# Fitting an antibody to the acidic edge of a DUF4160 domain

This site on a bacterial DUF4160 domain-containing protein posed a problem of mixed chemistry. Glutamates lay beside hydrophobic strand residues, and a loop led into a helix bearing lysines. An antibody Fv had to cover the greasy parts without leaving charges or backbone groups unpartnered. All structures and outcomes here were computed, not measured.

Target: MFSSFDGVRIYIYPRDHNPAHFHAYYAEYEALINSRTLEIMVGELPGKQLKRVLKWAGLVQNELLDEFIRLQQL

Starting Fv: VH: EVQLVESGGGLVQPGGSLRLSCAASGFTFSKYAMHWVRQATGKGLEWVSGISFSGRASYPDSVKGRFTISRENAKNSLYLQMNSLRAGDTAVYYCARVYIYSSYSYSTFDVWGQGTTVTVSS VL: DIQMTQSPSTLSASVGDRVTITCRASQSIDDYLAWYQQKPGKAPKLLIYKASSLFSGVPSRFSGSGSGTEFTLTISSLQPDDFATYYCKQYYDSYTFGQGTKVEIK

The predicted pose of the binder on its target:
């Protein structure tokens, strides 16, 4: 688990597909979010949690990208 | 062309069961969250159930425990199993796709099927 | 639950009129609001998402505005194809539709 806040859980996995992305889970909702563009690639989140995730991701965007790249090299 | 086609509606007695299907085409079904929305005659729209791309289901209290949403990604198909049906479940049932667009993507229903009618009557 | 209230419930208008429909949320939903058009016997069609963004293929006479708790859908010059029922939907916390606004020919 990369981060957790407000009932949201953030994961970045090894041997995952491109482009660089992270997984966000909230209750029964899940989404894959592009780490470069911060756009949802797959799935959905409620607007409240999506807003919180995008605000947080904007602050740590380089760390999200670096961790994705590092995990694909393992 | 993106299409959703509902089927399986019909007349059923109170307490009965019915299974609705939604056939999807023209897009990669396995990447999209899907929902059921219903509308009683002359009434507004009511969200009934949602399912994530990997099968995580959600329900409002009005149908929880009676309805089960499911999907078969290999068959591009969405289902709604409705049990313990009541007169208040009489409606047109739509399936809808959650499509993700442009920057700061939006979780909203962009494509709807034509609907299938469920009538719960003695 | 976030309640969505539309006004008016019914609106009579003539071709060429400017039409405004209001949707009010019981608490702030920021701009996570969509507008749908529905004709009798047909499924709803998405018009506006994120309060003000026009969905692909929707005529430019449709526009949306607002944030927080109060939102409007405007049709700048009503056309015959626009006589329908219009619904707002919040997607800030789960999904809730407004009760609808029917736009009828005067």
């Amino acid at each position: 688990m990369f981060s957790s806040f407000d009932g949201v859980r953030i994961y970045i996995y090894p041997r995952d597909h491109n482009p660089a992305h992270f997984h966000a889970y909230y209750a029964e909702y899940e989404a894959l979010i592009n780490s470069r563009t911060l756009e949802i690639m797959v799935g959905e989140l409620p607007g409240k949690q999506l807003k919180r995730v995008l605000k947080w991701a904007g602050l740590v965007q380089n760390e999200l990208l670096d961790e994705f790249i590092r995990l694909q090299q393992l | 062309e993106v299409q959703l086609v509902e089927s399986g509606g019909g007349l059923v007695q109170p307490g009965g069961s019915l299974r609705l299907s939604c056939a999807a085409s023209g897009f990669t079904f396995s990447k999209y969250a899907m929902h059921w929305v219903r509308q009683a005659t002359g009434k507004g729209l009511e969200w009934v159930s949602g399912i994530s791309f990997s099968g995580r289901a959600s329900y409002p209290d009005s149908v929880k425990g009676r309805f089960t949403i499911s999907r078969e990604n290999a068959k591009n198909s969405l289902y709604l199993q409705m049990n313990s049906l009541r007169a208040g479940d009489t409606a047109v049932y739509y399936c809808a796709r959650v499509y993700i667009y442009s920057s700061y993507s939006y979780s909203t229903f962009d494509v709807w099927g034509q609907g299938t009618t469920v009538t719960v009557s003695s | 639950d976030i309640q969505m209230t539309q006004s008016p419930s019914t609106l009579s208008a003539s071709v060429g009129d400017r039409v405004t429909i209001t949707c009010r949320a019981s608490q702030s939903i920021d701009d996570y609001l969509a507008w749908y058009q529905q004709k009798p016997g047909k499924a709803p069609k998405l018009l506006i998402y994120k309060a003000s963004s026009l969905f692909s293929g929707v005529p430019s006479r449709f526009s949306g505005s607002g944030s927080g708790t109060e939102f409007t859908l405007t049709i700048s010059s009503l056309q015959p194809d626009d006589f329908a029922t219009y619904y707002c939907k919040q997607y800030y916390d789960s999904y809730t539709f407004g009760q609808g606004t029917k736009v009828e020919i005067k």

Numbering runs sequentially along each chain. H: and L: mark the antibody's heavy and light chains, and unprefixed residues belong to the target. Each design was compared with the reference, the best design up to that point.

## Around the rim and the H2 loop

The first design changed H:alanine 33 to aspartate, H:alanine 57 to glutamine and L:tyrosine 32 to glutamine. H:Ala33 had rested against Glu44, H:Ala57 had grazed Glu28, and L:Tyr32 had covered Gly47 and Lys51. The changes yielded a far looser predicted binder, with no reliable pose. An acid beside Glu44 may have been repelled, though no change was isolated.

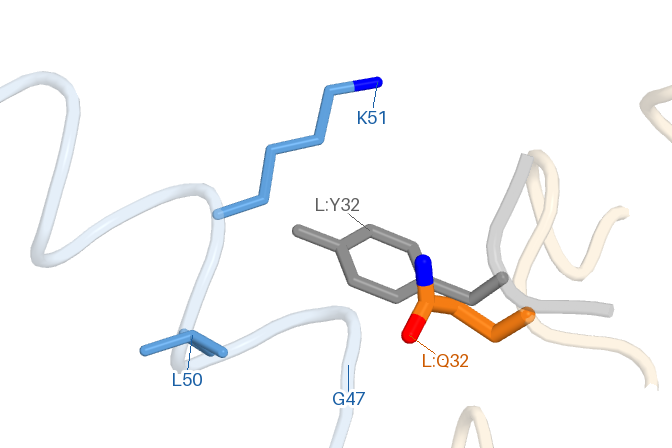
L:tyrosine 32 to glutamine near Gly47, Leu50 and Lys51, with the old side chain gray, the new one orange and target residues blue. In every panel, a dashed line is a polar contact in that particular model; some don't hold up in repeat predictions, and the text doesn't count them.

Next came H:serine 54 to proline, H:isoleucine 100 to leucine and L:serine 94 to threonine. The old residues had, respectively, hydrogen-bonded to Glu30, leaned on Ile40, and brushed Tyr29 and Pro46. With these in place, predicted engagement was far worse, and the pose was uncertain. Proline's lack of a hydrogen-bond donor was one possible cause.

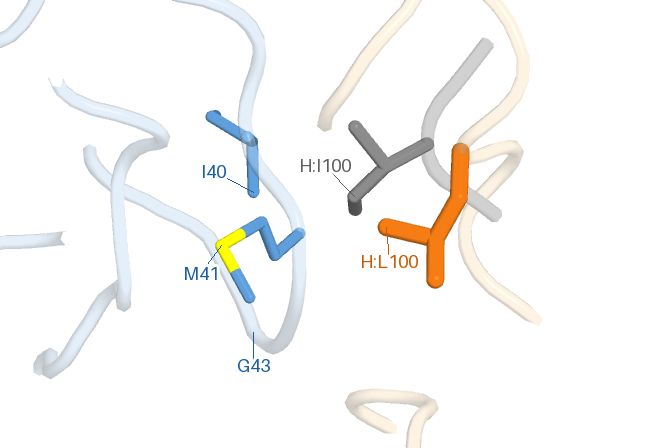
H:isoleucine 100 to leucine near Ile40, Met41 and Gly43.

Another design changed H:phenylalanine 53 to methionine, H:serine 58 to histidine and L:tyrosine 92 to glutamate. H:Phe53 had covered Glu30, Leu32, Val42 and Gly43, H:Ser58 had grazed Glu28, and L:Tyr92 had held Gly47 and Lys48 through packing and backbone bonds. The changes made predicted binding weaker. Histidine reached Tyr29, but methionine missed Leu32 and glutamate released Gly47, so losing either aromatic ring may have hurt.

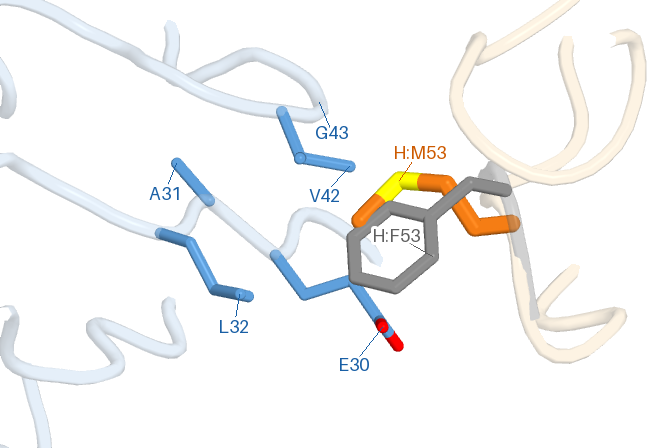
H:phenylalanine 53 to methionine near Glu30, Leu32, Val42 and Gly43.

Changing H:serine 52 to asparagine replaced a residue that nestled against Glu30 and hydrogen-bonded to it. This yielded a far looser predicted binder with no dependable pose. Asparagine can also donate hydrogen bonds, so size or geometry was probably the obstacle.

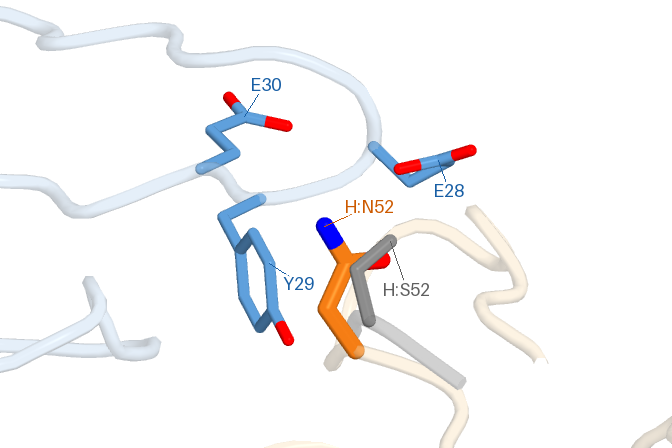
H:serine 52 to asparagine near Glu28, Tyr29 and Glu30.

H:serine 54 to leucine altered the neighbouring partner of Glu30. The target was predicted to be engaged far worse, again without a settled pose. Like proline, leucine offered the carboxylate no hydroxyl, which suggested that this bond mattered.

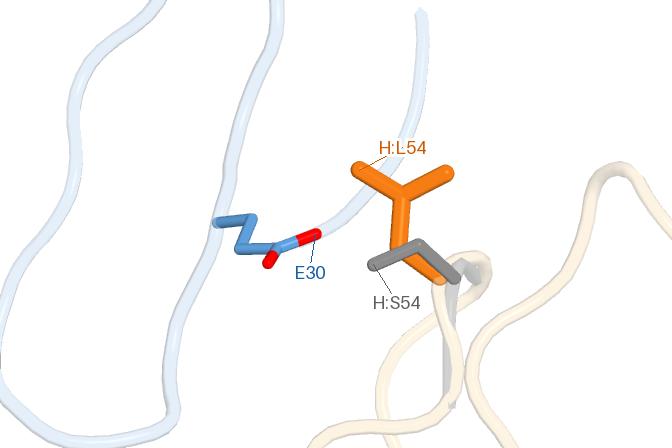
H:serine 54 to leucine near Glu30.

## The H3 loop and its neighbours

H:tyrosine 101 to glycine removed a ring that had no lasting target contact. It made predicted binding stronger, and the design became the reference. Glycine only skimmed Glu39 and Ile40, while L:Tyr32 gained a bond to the Gly47 backbone. Glycine's flexibility may have helped the loop settle.

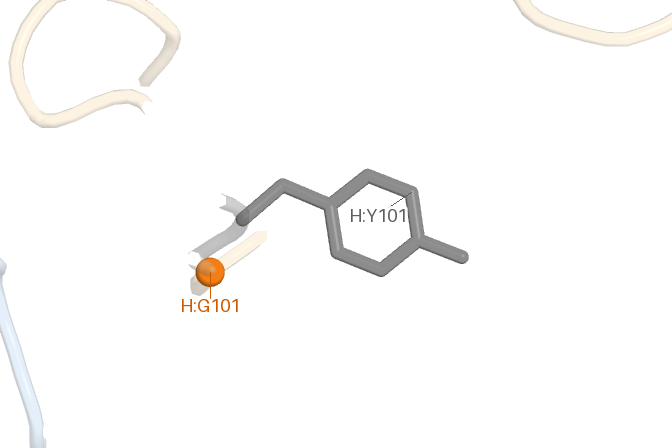
H:tyrosine 101 to glycine, with no target residue close enough to draw.

The following design changed H:serine 58 to arginine, H:tyrosine 106 to asparagine and H:serine 107 to glycine. H:Ser58 had lain against Glu28, H:Tyr106 had lacked a stable contact, and H:Ser107 had by then only brushed Glu44 and Leu45. The set yielded a far tighter predicted binder and was carried forward.

H:Arg58 lay along Glu28 and Tyr29 and formed a salt bridge with Glu44. H:Asn106 fitted among Ile40, Glu44 and Leu50, hydrogen-bonding to the backbone of Gly43 and Leu45. H:Gly107 made no lasting contact. Pairing both the loop's charge and its backbone plausibly helped, but this design could not divide the credit.

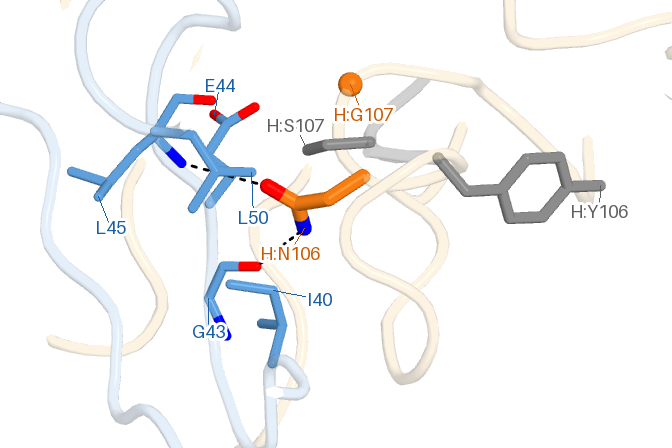
H:tyrosine 106 to asparagine and H:serine 107 to glycine near Ile40, Gly43, Glu44, Leu45 and Leu50.

H:serine 103 to threonine added a methyl group to a residue touching Leu50. Predicted engagement was about as good as the reference's, so serine stayed. Threonine also reached Glu39, Ile40 and Leu54, showing that wider contact need not improve a prediction.

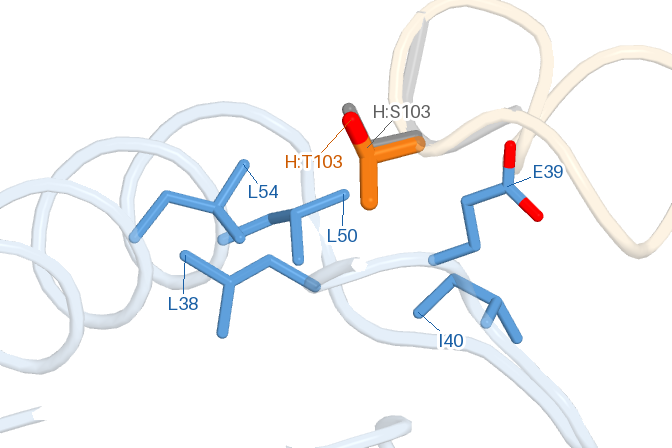
H:serine 103 to threonine near Glu39, Ile40, Leu50 and Leu54.

L:tyrosine 32 to phenylalanine removed the hydroxyl from the ring over Gly47 and Lys51. It made predicted binding essentially no different and was not kept. The same packing survived, suggesting that the hydroxyl was dispensable.

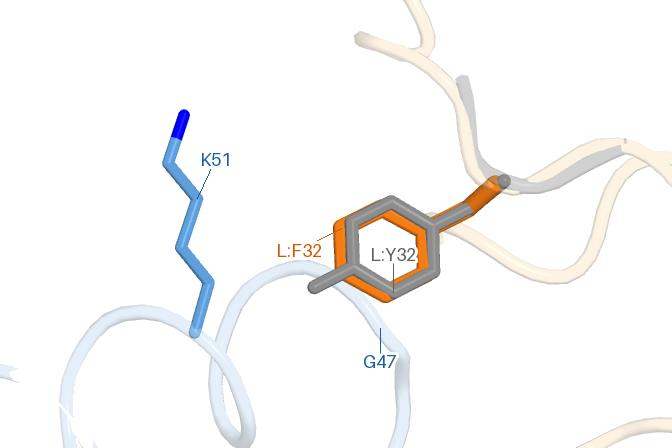
L:tyrosine 32 to phenylalanine near Gly47 and Lys51.

## The Glu44 loop and the flanking strands

One design combined H:arginine 58 to phenylalanine, H:isoleucine 100 to glycine and H:asparagine 106 to serine. These positions had supplied the Glu44 salt bridge, packing against Ile40, and bonds to the Gly43 and Leu45 backbone. The combination yielded a looser predicted binder. Phenylalanine still covered Glu28 and Tyr29 but could not pair with the charge, glycine lost Ile40, and serine kept only the Leu45 bond. Any of these losses could have contributed.

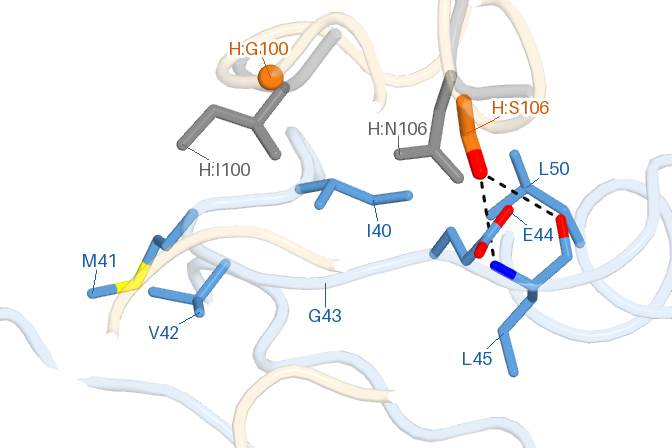
H:asparagine 106 to serine and H:isoleucine 100 to glycine near Ile40, Gly43, Glu44 and Leu45.

H:asparagine 106 to leucine put a similarly sized hydrocarbon where the amide had bonded to Gly43 and Leu45. Predicted engagement was far worse, and no trustworthy pose emerged. Despite the nearby Ile40 and Leu50, this position apparently needed a partner for the target's backbone.

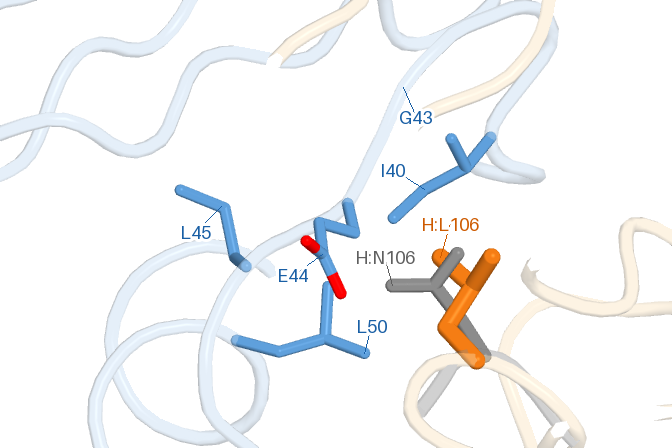
H:asparagine 106 to leucine near Ile40, Gly43, Leu45 and Leu50.

H:serine 52 to aspartate replaced a hydroxyl bonded to Glu30. It made predicted binding weaker. Aspartate put like charges together, and H:Ser54 also lost its bond to Glu30, although H:Arg56 gained a salt bridge there. Since neutral asparagine had also fared badly, fit probably mattered alongside charge.

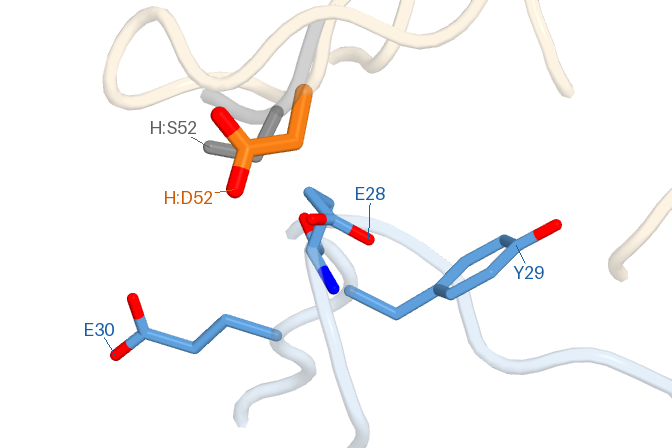
H:serine 52 to aspartate near Glu28, Tyr29 and Glu30.

H:asparagine 106 to tyrosine restored the original residue in place of the backbone-binding amide. It yielded a far looser predicted binder. The ring touched Ile40 and Leu50 without bonding to the loop, and H:Ile100 and H:Gly101 lost their hold on Ile40. This isolated asparagine's importance, at least alongside H:Arg58 and H:Gly107.

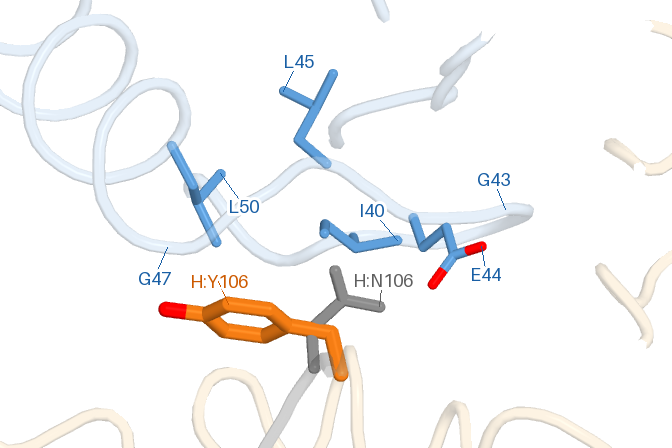
H:asparagine 106 to tyrosine near Ile40, Gly43, Leu45 and Leu50.

H:isoleucine 100 to valine shortened a side chain resting on Ile40. The target was predicted to be engaged about as well as before, and isoleucine remained. Valine touched Ile40 and Met41, so a smaller branched residue seemed sufficient.

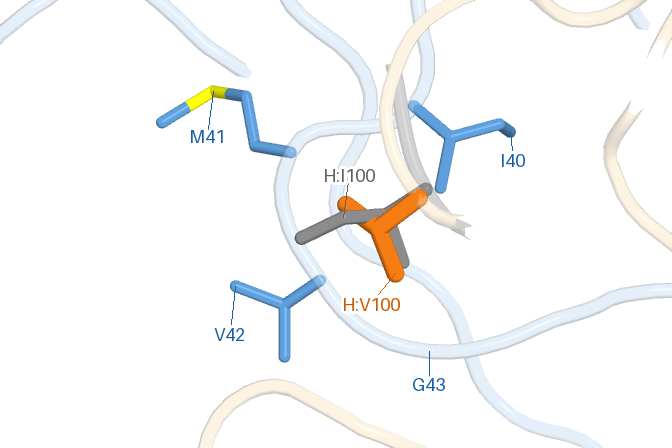
H:isoleucine 100 to valine near Ile40, Met41 and Val42.

## The light chain and the H3 loop

L:serine 53 to asparagine altered a position with no persistent target contact. It made predicted binding stronger and entered the reference. Asparagine also stayed clear of the target, so the contacts did not explain the gain.

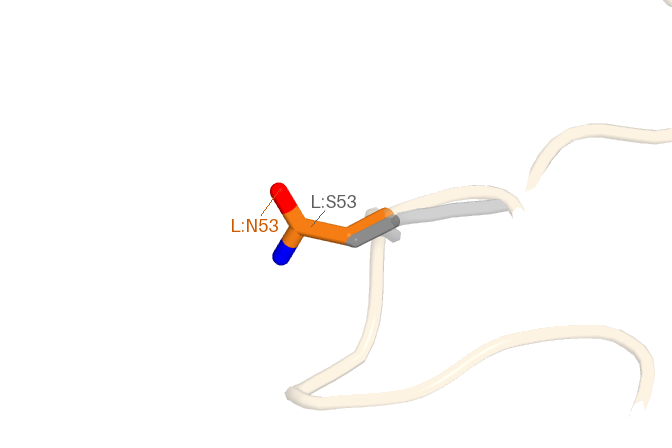
L:serine 53 to asparagine, with no target residue close enough to draw.

The next design changed H:arginine 58 to lysine, H:asparagine 106 to arginine and L:tyrosine 92 to arginine. The old residues had paired with Glu44, with the Gly43 and Leu45 backbone, and with Gly47 and Lys48, respectively. The changes yielded a far looser predicted binder without a credible pose. H:Arg106 may have crowded the loop, or L:Arg92 may have repelled Lys48.

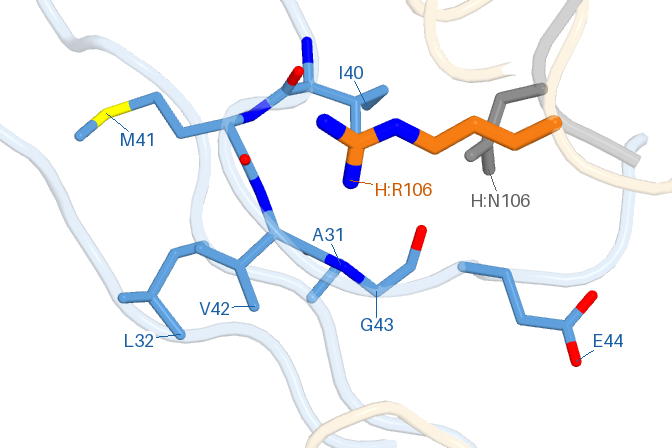
H:asparagine 106 to arginine, laid onto the reference's pose near Ile40, Val42, Gly43 and Glu44.

H:serine 103 to threonine, at the contact with Leu50, was then tried on the updated reference. Predicted engagement was about equal, and the change was not kept. Threonine added Ile40 and Leu54, but H:Asn106 lost Leu50, perhaps offsetting any benefit.

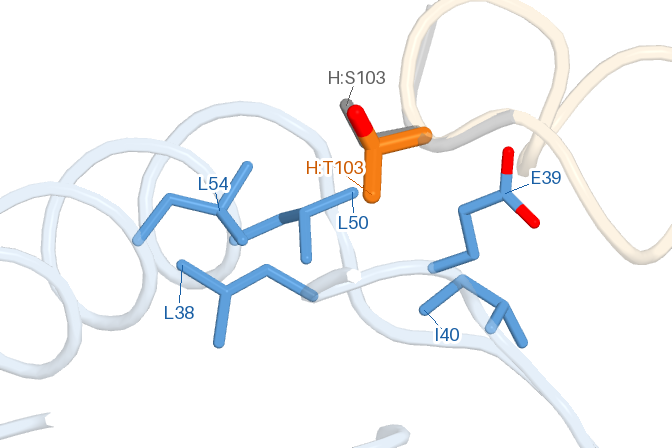
H:serine 103 to threonine near Ile40, Leu50 and Leu54.

H:glycine 101 to arginine replaced a residue whose backbone now bonded to that of Ile40. It made predicted binding weaker. That bond disappeared, and arginine merely grazed Glu39 without a salt bridge. Like the original tyrosine, a large side chain probably hindered the loop's close approach.

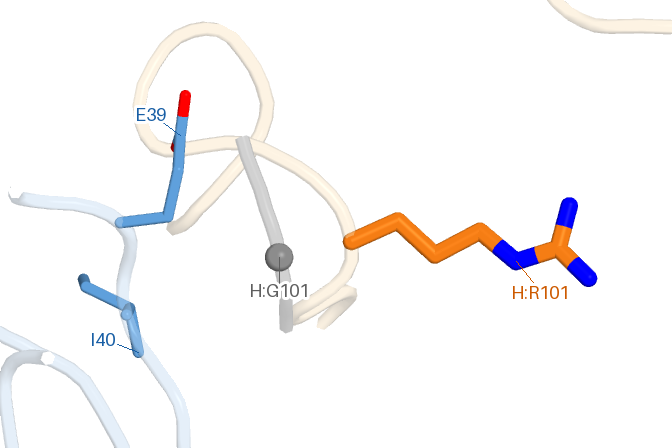
H:glycine 101 to arginine near Glu39 and Ile40.

## What the target wanted

The best design carried H:Arg58, H:Gly101, H:Asn106, H:Gly107 and L:Asn53. It was predicted to bind far better than the start, with a confidently modelled interface.

Final Fv: VH: EVQLVESGGGLVQPGGSLRLSCAASGFTFSKYAMHWVRQATGKGLEWVSGISFSGRARYPDSVKGRFTISRENAKNSLYLQMNSLRAGDTAVYYCARVYIGSSYSNGTFDVWGQGTTVTVSS VL: DIQMTQSPSTLSASVGDRVTITCRASQSIDDYLAWYQQKPGKAPKLLIYKASNLFSGVPSRFSGSGSGTEFTLTISSLQPDDFATYYCKQYYDSYTFGQGTKVEIK

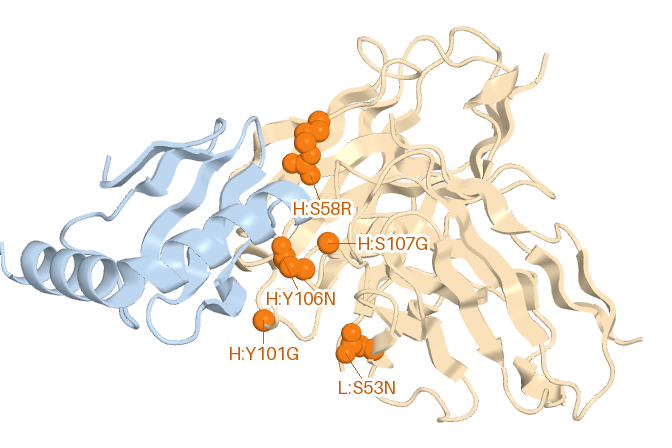
The final complex, with the target pale blue, the binder pale orange and side chains differing from the start as orange spheres.

The predictions favored a compact amide at H:106 to bond with the Gly43 and Leu45 backbone, glycine at H:101 beside Ile40, and small hydroxyls at H:52 and H:54 for Glu30. Glu44 was met by H:His35, L:Tyr95 and H:Arg58, although the arginine's contribution was never isolated.

Around these polar anchors, isoleucine or valine served at H:100, serine or threonine at H:103, and tyrosine or phenylalanine at L:32. H:Phe53 covered Leu32 and Val42, L:Tyr91 and L:Tyr92 held the start of the helix through backbone bonds, and L:Asp30 paired with Lys51, though none was tested alone.

The predictions argued against acids facing the glutamates, larger replacements for the serines at Glu30, bulk at H:101, and hydrophobic residues at H:106. On this target, they favored precise hydrogen bonding over simply touching more surface.